# Changing a minibinder for a Seohaeicola gamma-glutamylcyclotransferase family protein

The starting design is a 74-residue minibinder that meets its target, a gamma-glutamylcyclotransferase family protein from Seohaeicola, mainly through its first helix and the following loop.

Starting design: PNLFPGVKTLPQLAIAIMDAIFRLLHDLFEEVDRTFGLADTGVELPPSVQIRLFMEYLERRLAAAEEEERRRRQ

Target: MSRMRWKAAALGGAIVGLWGLIAHMPVYLPPVTPAMLDAQPAQDSGPQDVFGYATLKHSLLRFVVIGRPVSAAPAQLEGFLREGRDLRRDSGSVVAGQVFTVGPEGLLRLDRYERLGERYRRDLRTLNDGRDVWVYQLLPAARQ

In silico complex, binder last:
Amino acid sequence: MSRMRWKAAALGGAIVGLWGLIAHMPVYLPPVTPAMLDAQPAQDSGPQDVFGYATLKHSLLRFVVIGRPVSAAPAQLEGFLREGRDLRRDSGSVVAGQVFTVGPEGLLRLDRYERLGERYRRDLRTLNDGRDVWVYQLLPAARQ
Amino acid sequence: PNLFPGVKTLPQLAIAIMDAIFRLLHDLFEEVDRTFGLADTGVELPPSVQIRLFMEYLERRLAAAEEEERRRRQ
């Protein structure tokens, strides 16, 4: 066992510890910038569906960001084309991804992860099966 | 430049650190997807597969860094 493996394990443990403290302390959830606070759309207090086409499609990331396991199902968003981190309107195109459900606190955690109001905005879109889902799209300034 | 502008209290510092980690994770997950041809698929990887791809990605990056270091020494 090299000292490098021990140092990597200690760093990993410290990161998990920090994550556990932050993820489970609601006082540290609110957006920290005025742009983020101003960008939060009005939403219901109940369950919210979210469509993930990039990093949010992965269950490991959802676990890290939301703080609990969140299962998802495959879905498609019609009328959009994925271009890197960007989601661009394009009739005739389809973006494949995953739909999952979060409560209001989970949605705040996602908003923080996506840097709502700085990098992303979210809009309510209707999938081909009739479900309304939140979709994160890059703000025009963030495309630079 | 200050890496953590507007931070004045210990709770604000912890939040800023987590925001920085989330930015790193966002980029890492995207790079791994791009590297392994998964960016446009909509596929959700099982956690064990995701971790394995992270390790392979990091191994590739380390090997590239070692090769670059070797070339500089020639």

Along that helix, the binder's Met18, Phe22 and Phe29 lie against target side chains including Trp19, Tyr113 and Leu60. The binder's acidic Asp19, Asp27, Asp33 and loop residue Glu44 pair with the target's Arg112, Arg85, Lys57 and Arg62, respectively.

Nothing here is measured: every structure and outcome is a prediction. Each trial modifies the reference, the best design so far, beginning with this one.

## Trial 1

Is changing the binder's aspartate 33 to histidine, aspartate 40 to asparagine and leucine 45 to aspartate neutral for predicted binding?

Result: No, it is highly detrimental. In the reference, Asp33 on the first helix pairs with target Lys57, and both it and loop residue Leu45 touch target His58. The variant cannot be placed reliably, but removing that charge pair and a nonpolar contact are plausible causes.

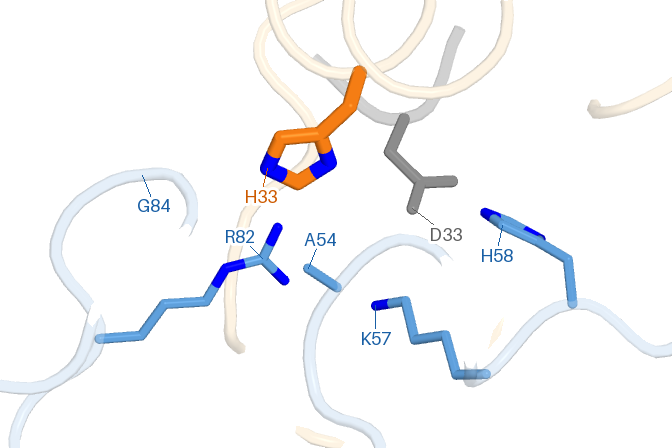
Aspartate 33 to histidine near target Lys57 and His58, with the old side chain gray, the new one orange and target residues blue. Here and below, any dashes link polar atoms that lie close in one sampled model; the text goes by what most predictions agree on, which may be fewer bonds.

## Trial 2

Would changing histidine 26 to glutamate, leucine 38 to isoleucine and glycine 42 to alanine make predicted binding worse or better?

Result: Worse. On the first helix, Glu26 trades a hydrogen bond to target Tyr120 for salt bridges with target Arg85 and Arg119, but approaches the target's like-charged Glu114. Both loop positions keep their backbone hydrogen bonds, while binder Asp33 loses its bridge to target Lys57. No single change can be blamed.

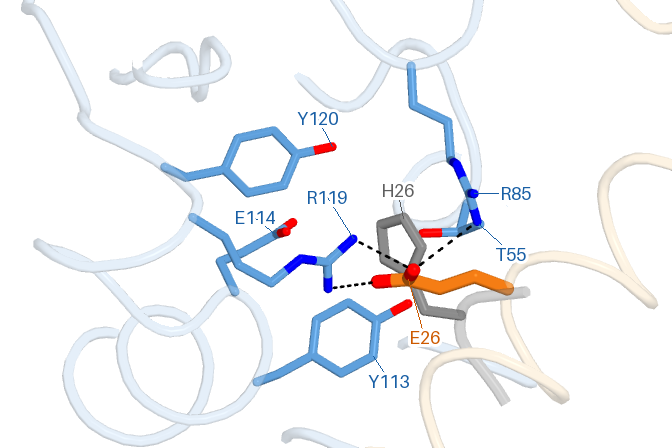
Histidine 26 to glutamate among target Arg85, Glu114, Arg119 and Tyr120.

## Trial 3

Does changing alanine 14 to tyrosine, histidine 26 to tryptophan and proline 47 to serine strengthen predicted binding?

Result: No, it gets much weaker, and no dependable bound arrangement emerges. Binder Ala14 and Pro47 have little contact to lose, whereas His26 nestles against target Thr55, Arg85 and Tyr113. Tryptophan may be too bulky there.

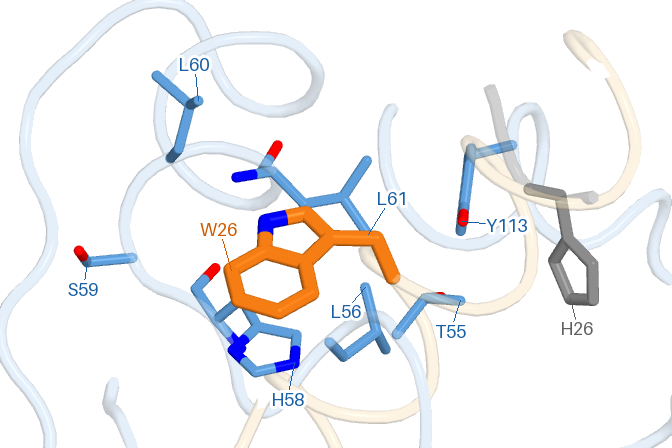
Histidine 26 to tryptophan, overlaid on the reference pose, with target Thr55, His58 and Tyr113.

## Trial 4

Is changing arginine 23 to glutamate, threonine 41 to serine and glycine 42 to phenylalanine bad news for predicted binding?

Result: Yes, very bad news. Glu23 on the first helix replaces a like-charge encounter with salt bridges to target Arg115 and Arg119. However, loop position 42 gives up its backbone hydrogen bond to target Gln98 and leans on target His58 instead. The binder shifts, and its Leu38 loses a backbone bond to target Lys57. Disturbing the loop may cost more than the new charge pairs repay.

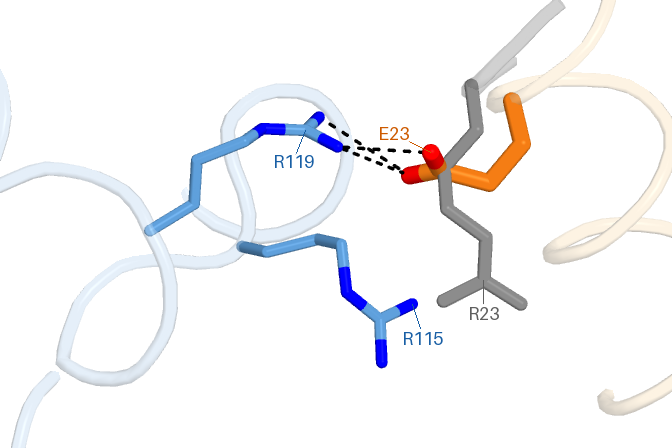
Arginine 23 to glutamate beside target Arg115 and Arg119.

## Trial 5

Is changing isoleucine 15 to methionine, phenylalanine 29 to tryptophan and glutamine 50 to glutamate neutral for modelled binding?

Result: No, it is strongly detrimental, and the binder's placement becomes uncertain. In the reference, binder Phe29 fits among target Thr55, His58, Leu60 and Leu61, where a larger ring may not. Second-helix Gln50 hydrogen-bonds to target His58 beside Leu60, a spot where charge could also be costly.

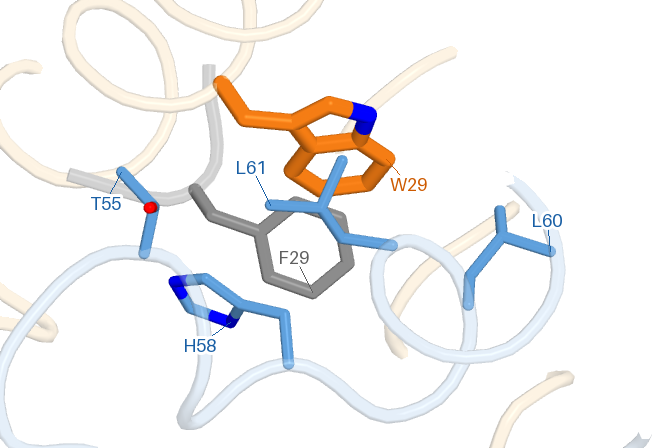
Phenylalanine 29 to tryptophan among target Thr55, His58, Leu60 and Leu61.

## Trial 6

Would changing proline 11 to aspartate, arginine 23 to lysine and glutamate 44 to leucine be expected to make binding worse or better?

Result: Far worse. There is no trustworthy pose to inspect, but leucine cannot reproduce the salt bridge to target Arg62 or the hydrogen bond to target Ser59 that the loop's Glu44 side chain supplies. Binder Pro11's contact with target Tyr28 may also be missed.

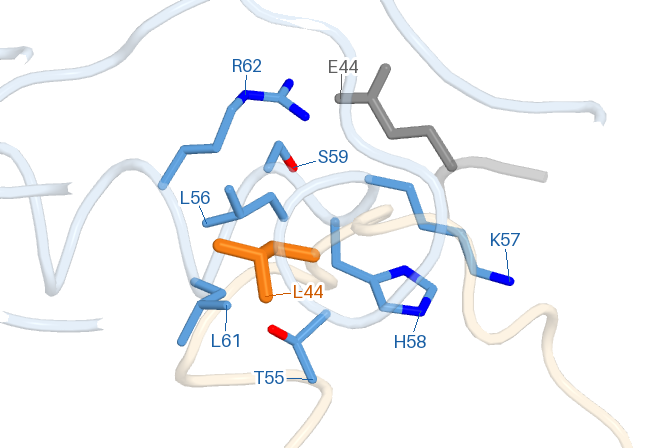
Glutamate 44 to leucine, overlaid on the reference pose, with target Lys57, Ser59 and Arg62.

## Trial 7

Does changing proline 11 to alanine, aspartate 40 to asparagine and glutamate 44 to isoleucine strengthen computed binding?

Result: No, it gets weaker. Binder position 11 lets go of target Tyr28. In the loop, Ile44 finds target Ala72, Ala73 and Pro74, but the polar links to target Ser59 and Arg62 disappear. Nonpolar contact seems a poor substitute for an acid here.

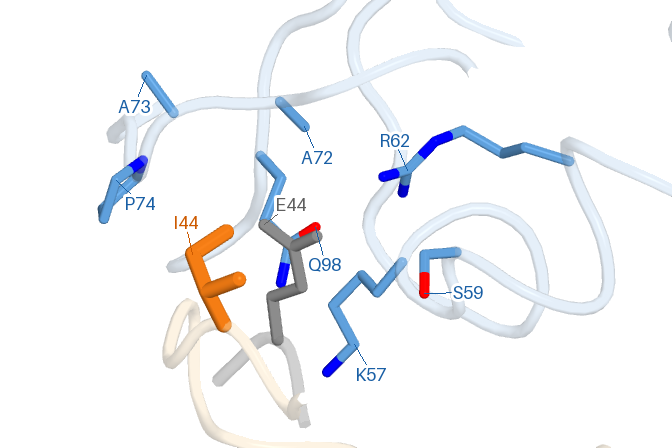
Glutamate 44 to isoleucine with target Ser59, Arg62, Ala72 and Pro74.

## Trial 8

Is changing phenylalanine 29 to tryptophan, glutamate 30 to phenylalanine and glutamate 44 to methionine bad news for predicted binding?

Result: Yes, very bad news. The variant finds no convincing position on the target. It repeats earlier suspects, a larger ring at binder position 29 and an uncharged position 44, and also removes a first-helix acid beside target Arg85. Any of these might contribute.

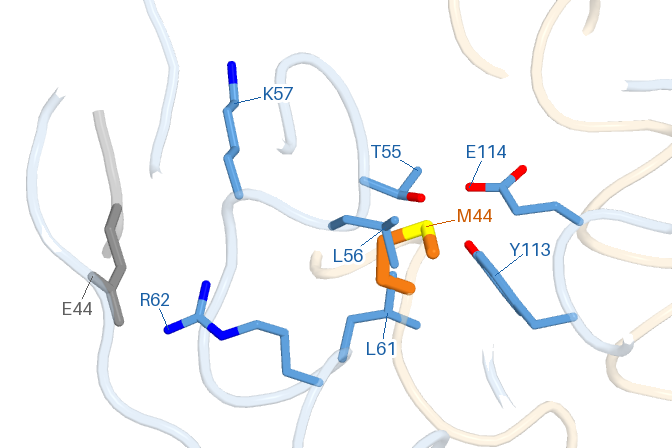
Glutamate 44 to methionine, overlaid on the reference pose, with target Lys57, Leu61 and Arg62.

## Trial 9

Is changing isoleucine 15 to phenylalanine, histidine 26 to glutamate and glutamate 44 to aspartate neutral for predicted binding?

Result: No, it is beneficial, and all three changes enter the reference. Binder Asp44 keeps the bridge to target Arg62 while adding contact with target His58 and a hydrogen bond to the backbone of target Ser59. The shorter acid may seat the loop more snugly.

On the first helix, position 15 moves from target Tyr28 to Pro31, and Glu26 again pairs with target Arg85 and Arg119. Since Glu26 also appears in the losing trial 2, its companions probably matter.

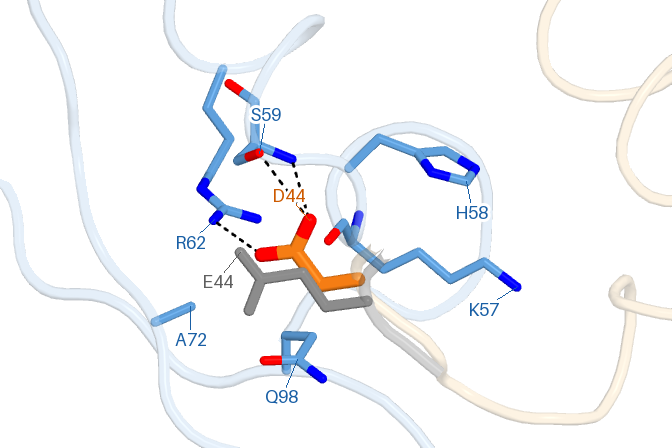
Glutamate 44 to aspartate with target His58, Ser59 and Arg62.

## Trial 10

Would changing glutamate 30 to aspartate, aspartate 33 to glutamate and proline 47 to aspartate make modelled binding worse or better?

Result: Much worse. Binder Asp30 still pairs with target Arg85, Glu33 adds a bridge to target Arg82, and Asp47 bonds to target Ser59. Yet target His58 loses its hydrogen bonds to binder positions 33 and 50 and its contact with binder Asp44. Side-chain length may matter even when charge is conserved.

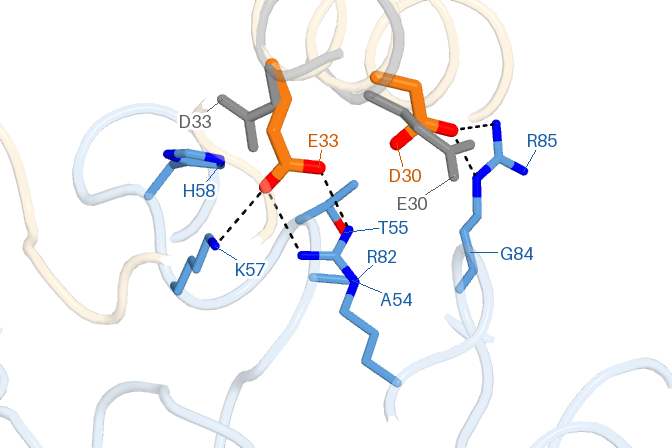
Glutamate 30 to aspartate and aspartate 33 to glutamate near target Lys57, His58, Arg82 and Arg85.

## Trial 11

Does changing aspartate 33 to glutamate, aspartate 40 to asparagine and aspartate 44 to glutamate strengthen predicted binding?

Result: No, it gets far weaker. Binder Glu44 keeps its polar links but no longer rests against target Lys57 and Gln98, and binder Gln50 loses its bond to target His58. Binder Glu33 actually gains a bridge to target Arg82, so the contacts do not explain so large a drop.

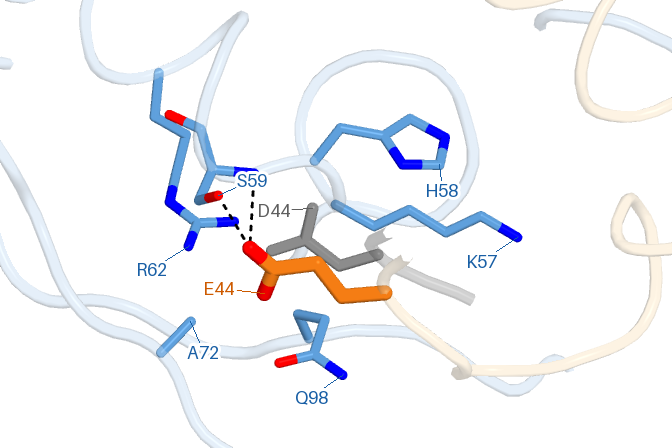
Aspartate 44 to glutamate with target Lys57, Ser59, Arg62 and Gln98.

## Trial 12

Is changing proline 11 to asparagine, alanine 39 to proline and valine 43 to threonine bad news for computed binding?

Result: Yes, it is bad news. All three lie in binder loops. Asn11 settles against target Val27, Pro39 retains backbone bonds to target Lys57 and Arg82, and position 43 still only grazes the surface. These contacts leave the decline unexplained.

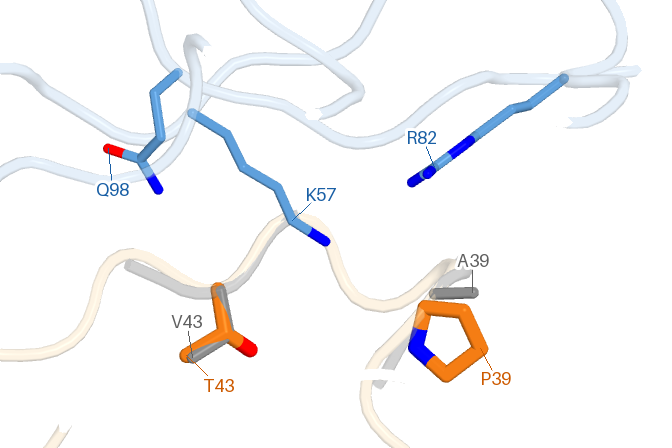
Alanine 39 to proline and valine 43 to threonine near target Lys57, Arg82 and Gln98.

## Trial 13

Is changing glutamate 26 to methionine, alanine 39 to methionine and aspartate 44 to glutamate neutral for predicted binding?

Result: No, it is severely detrimental. Uncharged Met26 on the first helix forfeits the bridges to target Arg85 and Arg119. In the loop, Met39 loses the backbone bond to target Lys57, and Glu44 loses the hydrogen bonds to target Ser59. Eroding several polar anchors together probably accounts for the fall.

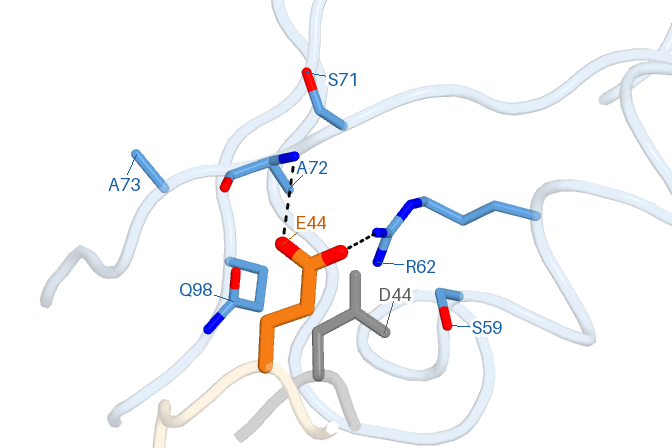
Aspartate 44 to glutamate, with the reference binder overlaid on the new pose, near target Ser59, Arg62 and Gln98.

## Trial 14

Would changing glutamine 12 to aspartate, glutamate 30 to aspartate and aspartate 44 to glutamate make predicted binding worse or better?

Result: Worse. Binder position 12 has no lasting contact either way, and Asp30 keeps its hold on target Arg85. Binder Glu44 still pairs with target Arg62 but sheds hydrogen bonds to target Ser59 and contact with Lys57 and His58. This again suggests that aspartate fits better, though the change is not isolated.

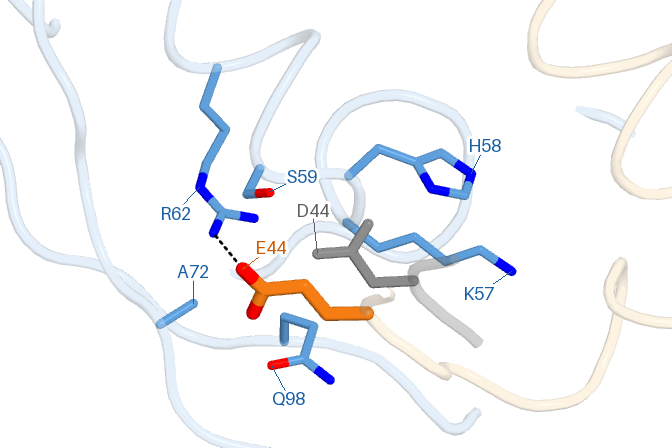
Aspartate 44 to glutamate beside target Lys57, His58, Ser59 and Arg62.

## Trial 15

Does changing alanine 14 to proline, phenylalanine 36 to arginine and proline 47 to aspartate strengthen modelled binding?

Result: Yes, it does, and all three changes join the reference. Asp47 on the second helix hydrogen-bonds to target Ser59, which proline only brushes. On the first helix, Pro14 scarcely reaches the target, and position 36 remains without a steady partner. The binder shifts, however, bringing its Ile17 against target Leu18 and Ile22, and its Met18 against that same Ile22.

Proline may reshape the early part of the helix and so bury more nonpolar surface. The credit cannot be divided, and Asp47 also occurs in the losing trial 10.

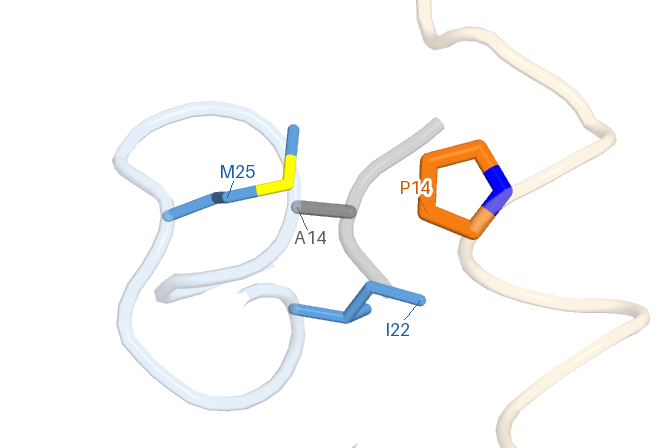
Alanine 14 to proline, with the earlier binder overlaid on the new pose, near target Ile22 and Met25.

## Trial 16

Is changing phenylalanine 4 to isoleucine, aspartate 19 to glutamine and isoleucine 21 to phenylalanine bad news for predicted binding?

Result: Yes, very bad news. Binder position 4 makes no steady contact before or after. On the first helix, Gln19 exchanges a salt bridge with target Arg115 for a bond to the backbone of target Tyr28, while Phe21 leaves target Trp19 for Val64. Binder Ile17 and Met18 both lose target Ile22. The missing charge, the larger ring or both may unseat this stretch.

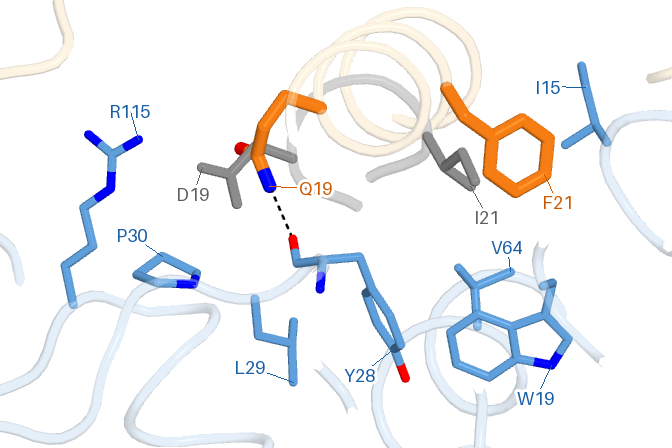
Isoleucine 21 to phenylalanine and aspartate 19 to glutamine with target Trp19, Tyr28, Val64 and Arg115.

## The final design and what the target favors

The best design comes from trial 15 and is predicted to bind far better than the start. It carries Phe15, Glu26 and Asp44 from trial 9, plus Pro14, Arg36 and Asp47.

Final design: PNLFPGVKTLPQLPFAIMDAIFRLLEDLFEEVDRTRGLADTGVDLPDSVQIRLFMEYLERRLAAAEEEERRRRQ

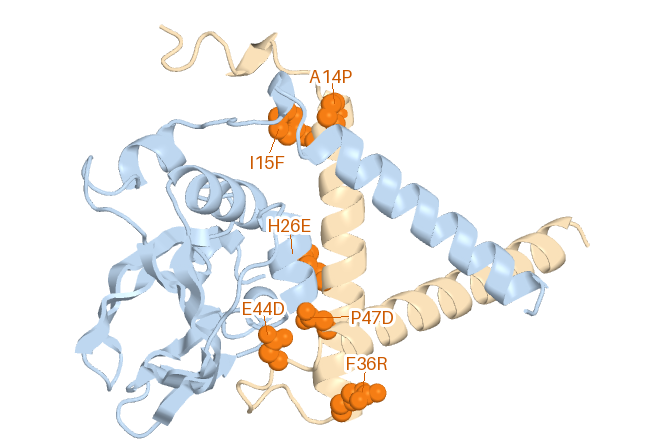
The final complex, with the target pale blue, the binder pale orange and side chains that differ from the start as orange spheres.

Because changes always come in groups, preferences at single positions are inferences. The predictions favor a nonpolar face on the binder's first helix, with aromatic rings at 15, 22 and 29 and isoleucine, methionine or leucine at 17, 18, 21 and 25. This face covers target residues including Trp19, Ile22, Leu60 and Tyr113, and the second helix extends it with Phe54, Leu58 and Leu62.

They also favor binder acids facing the target's basic residues: Asp19 to Arg115, Glu26 to Arg85, Asp33 to Lys57 and Arg82, and Asp44 to Arg62. The binder's loop backbone at 38, 39, 41 and 42 bonds to target Lys57, Arg82 and Gln98, while its polar Asp47 and Gln50 engage target Ser59.

The predictions argue against nonpolar residues at binder position 44, lengthening the aspartates at 33 or 44, tryptophan at 26 or 29, and replacing Gly42. They also caution against counting on an extra salt bridge when it disturbs the fit around target Lys57, His58 and Ser59.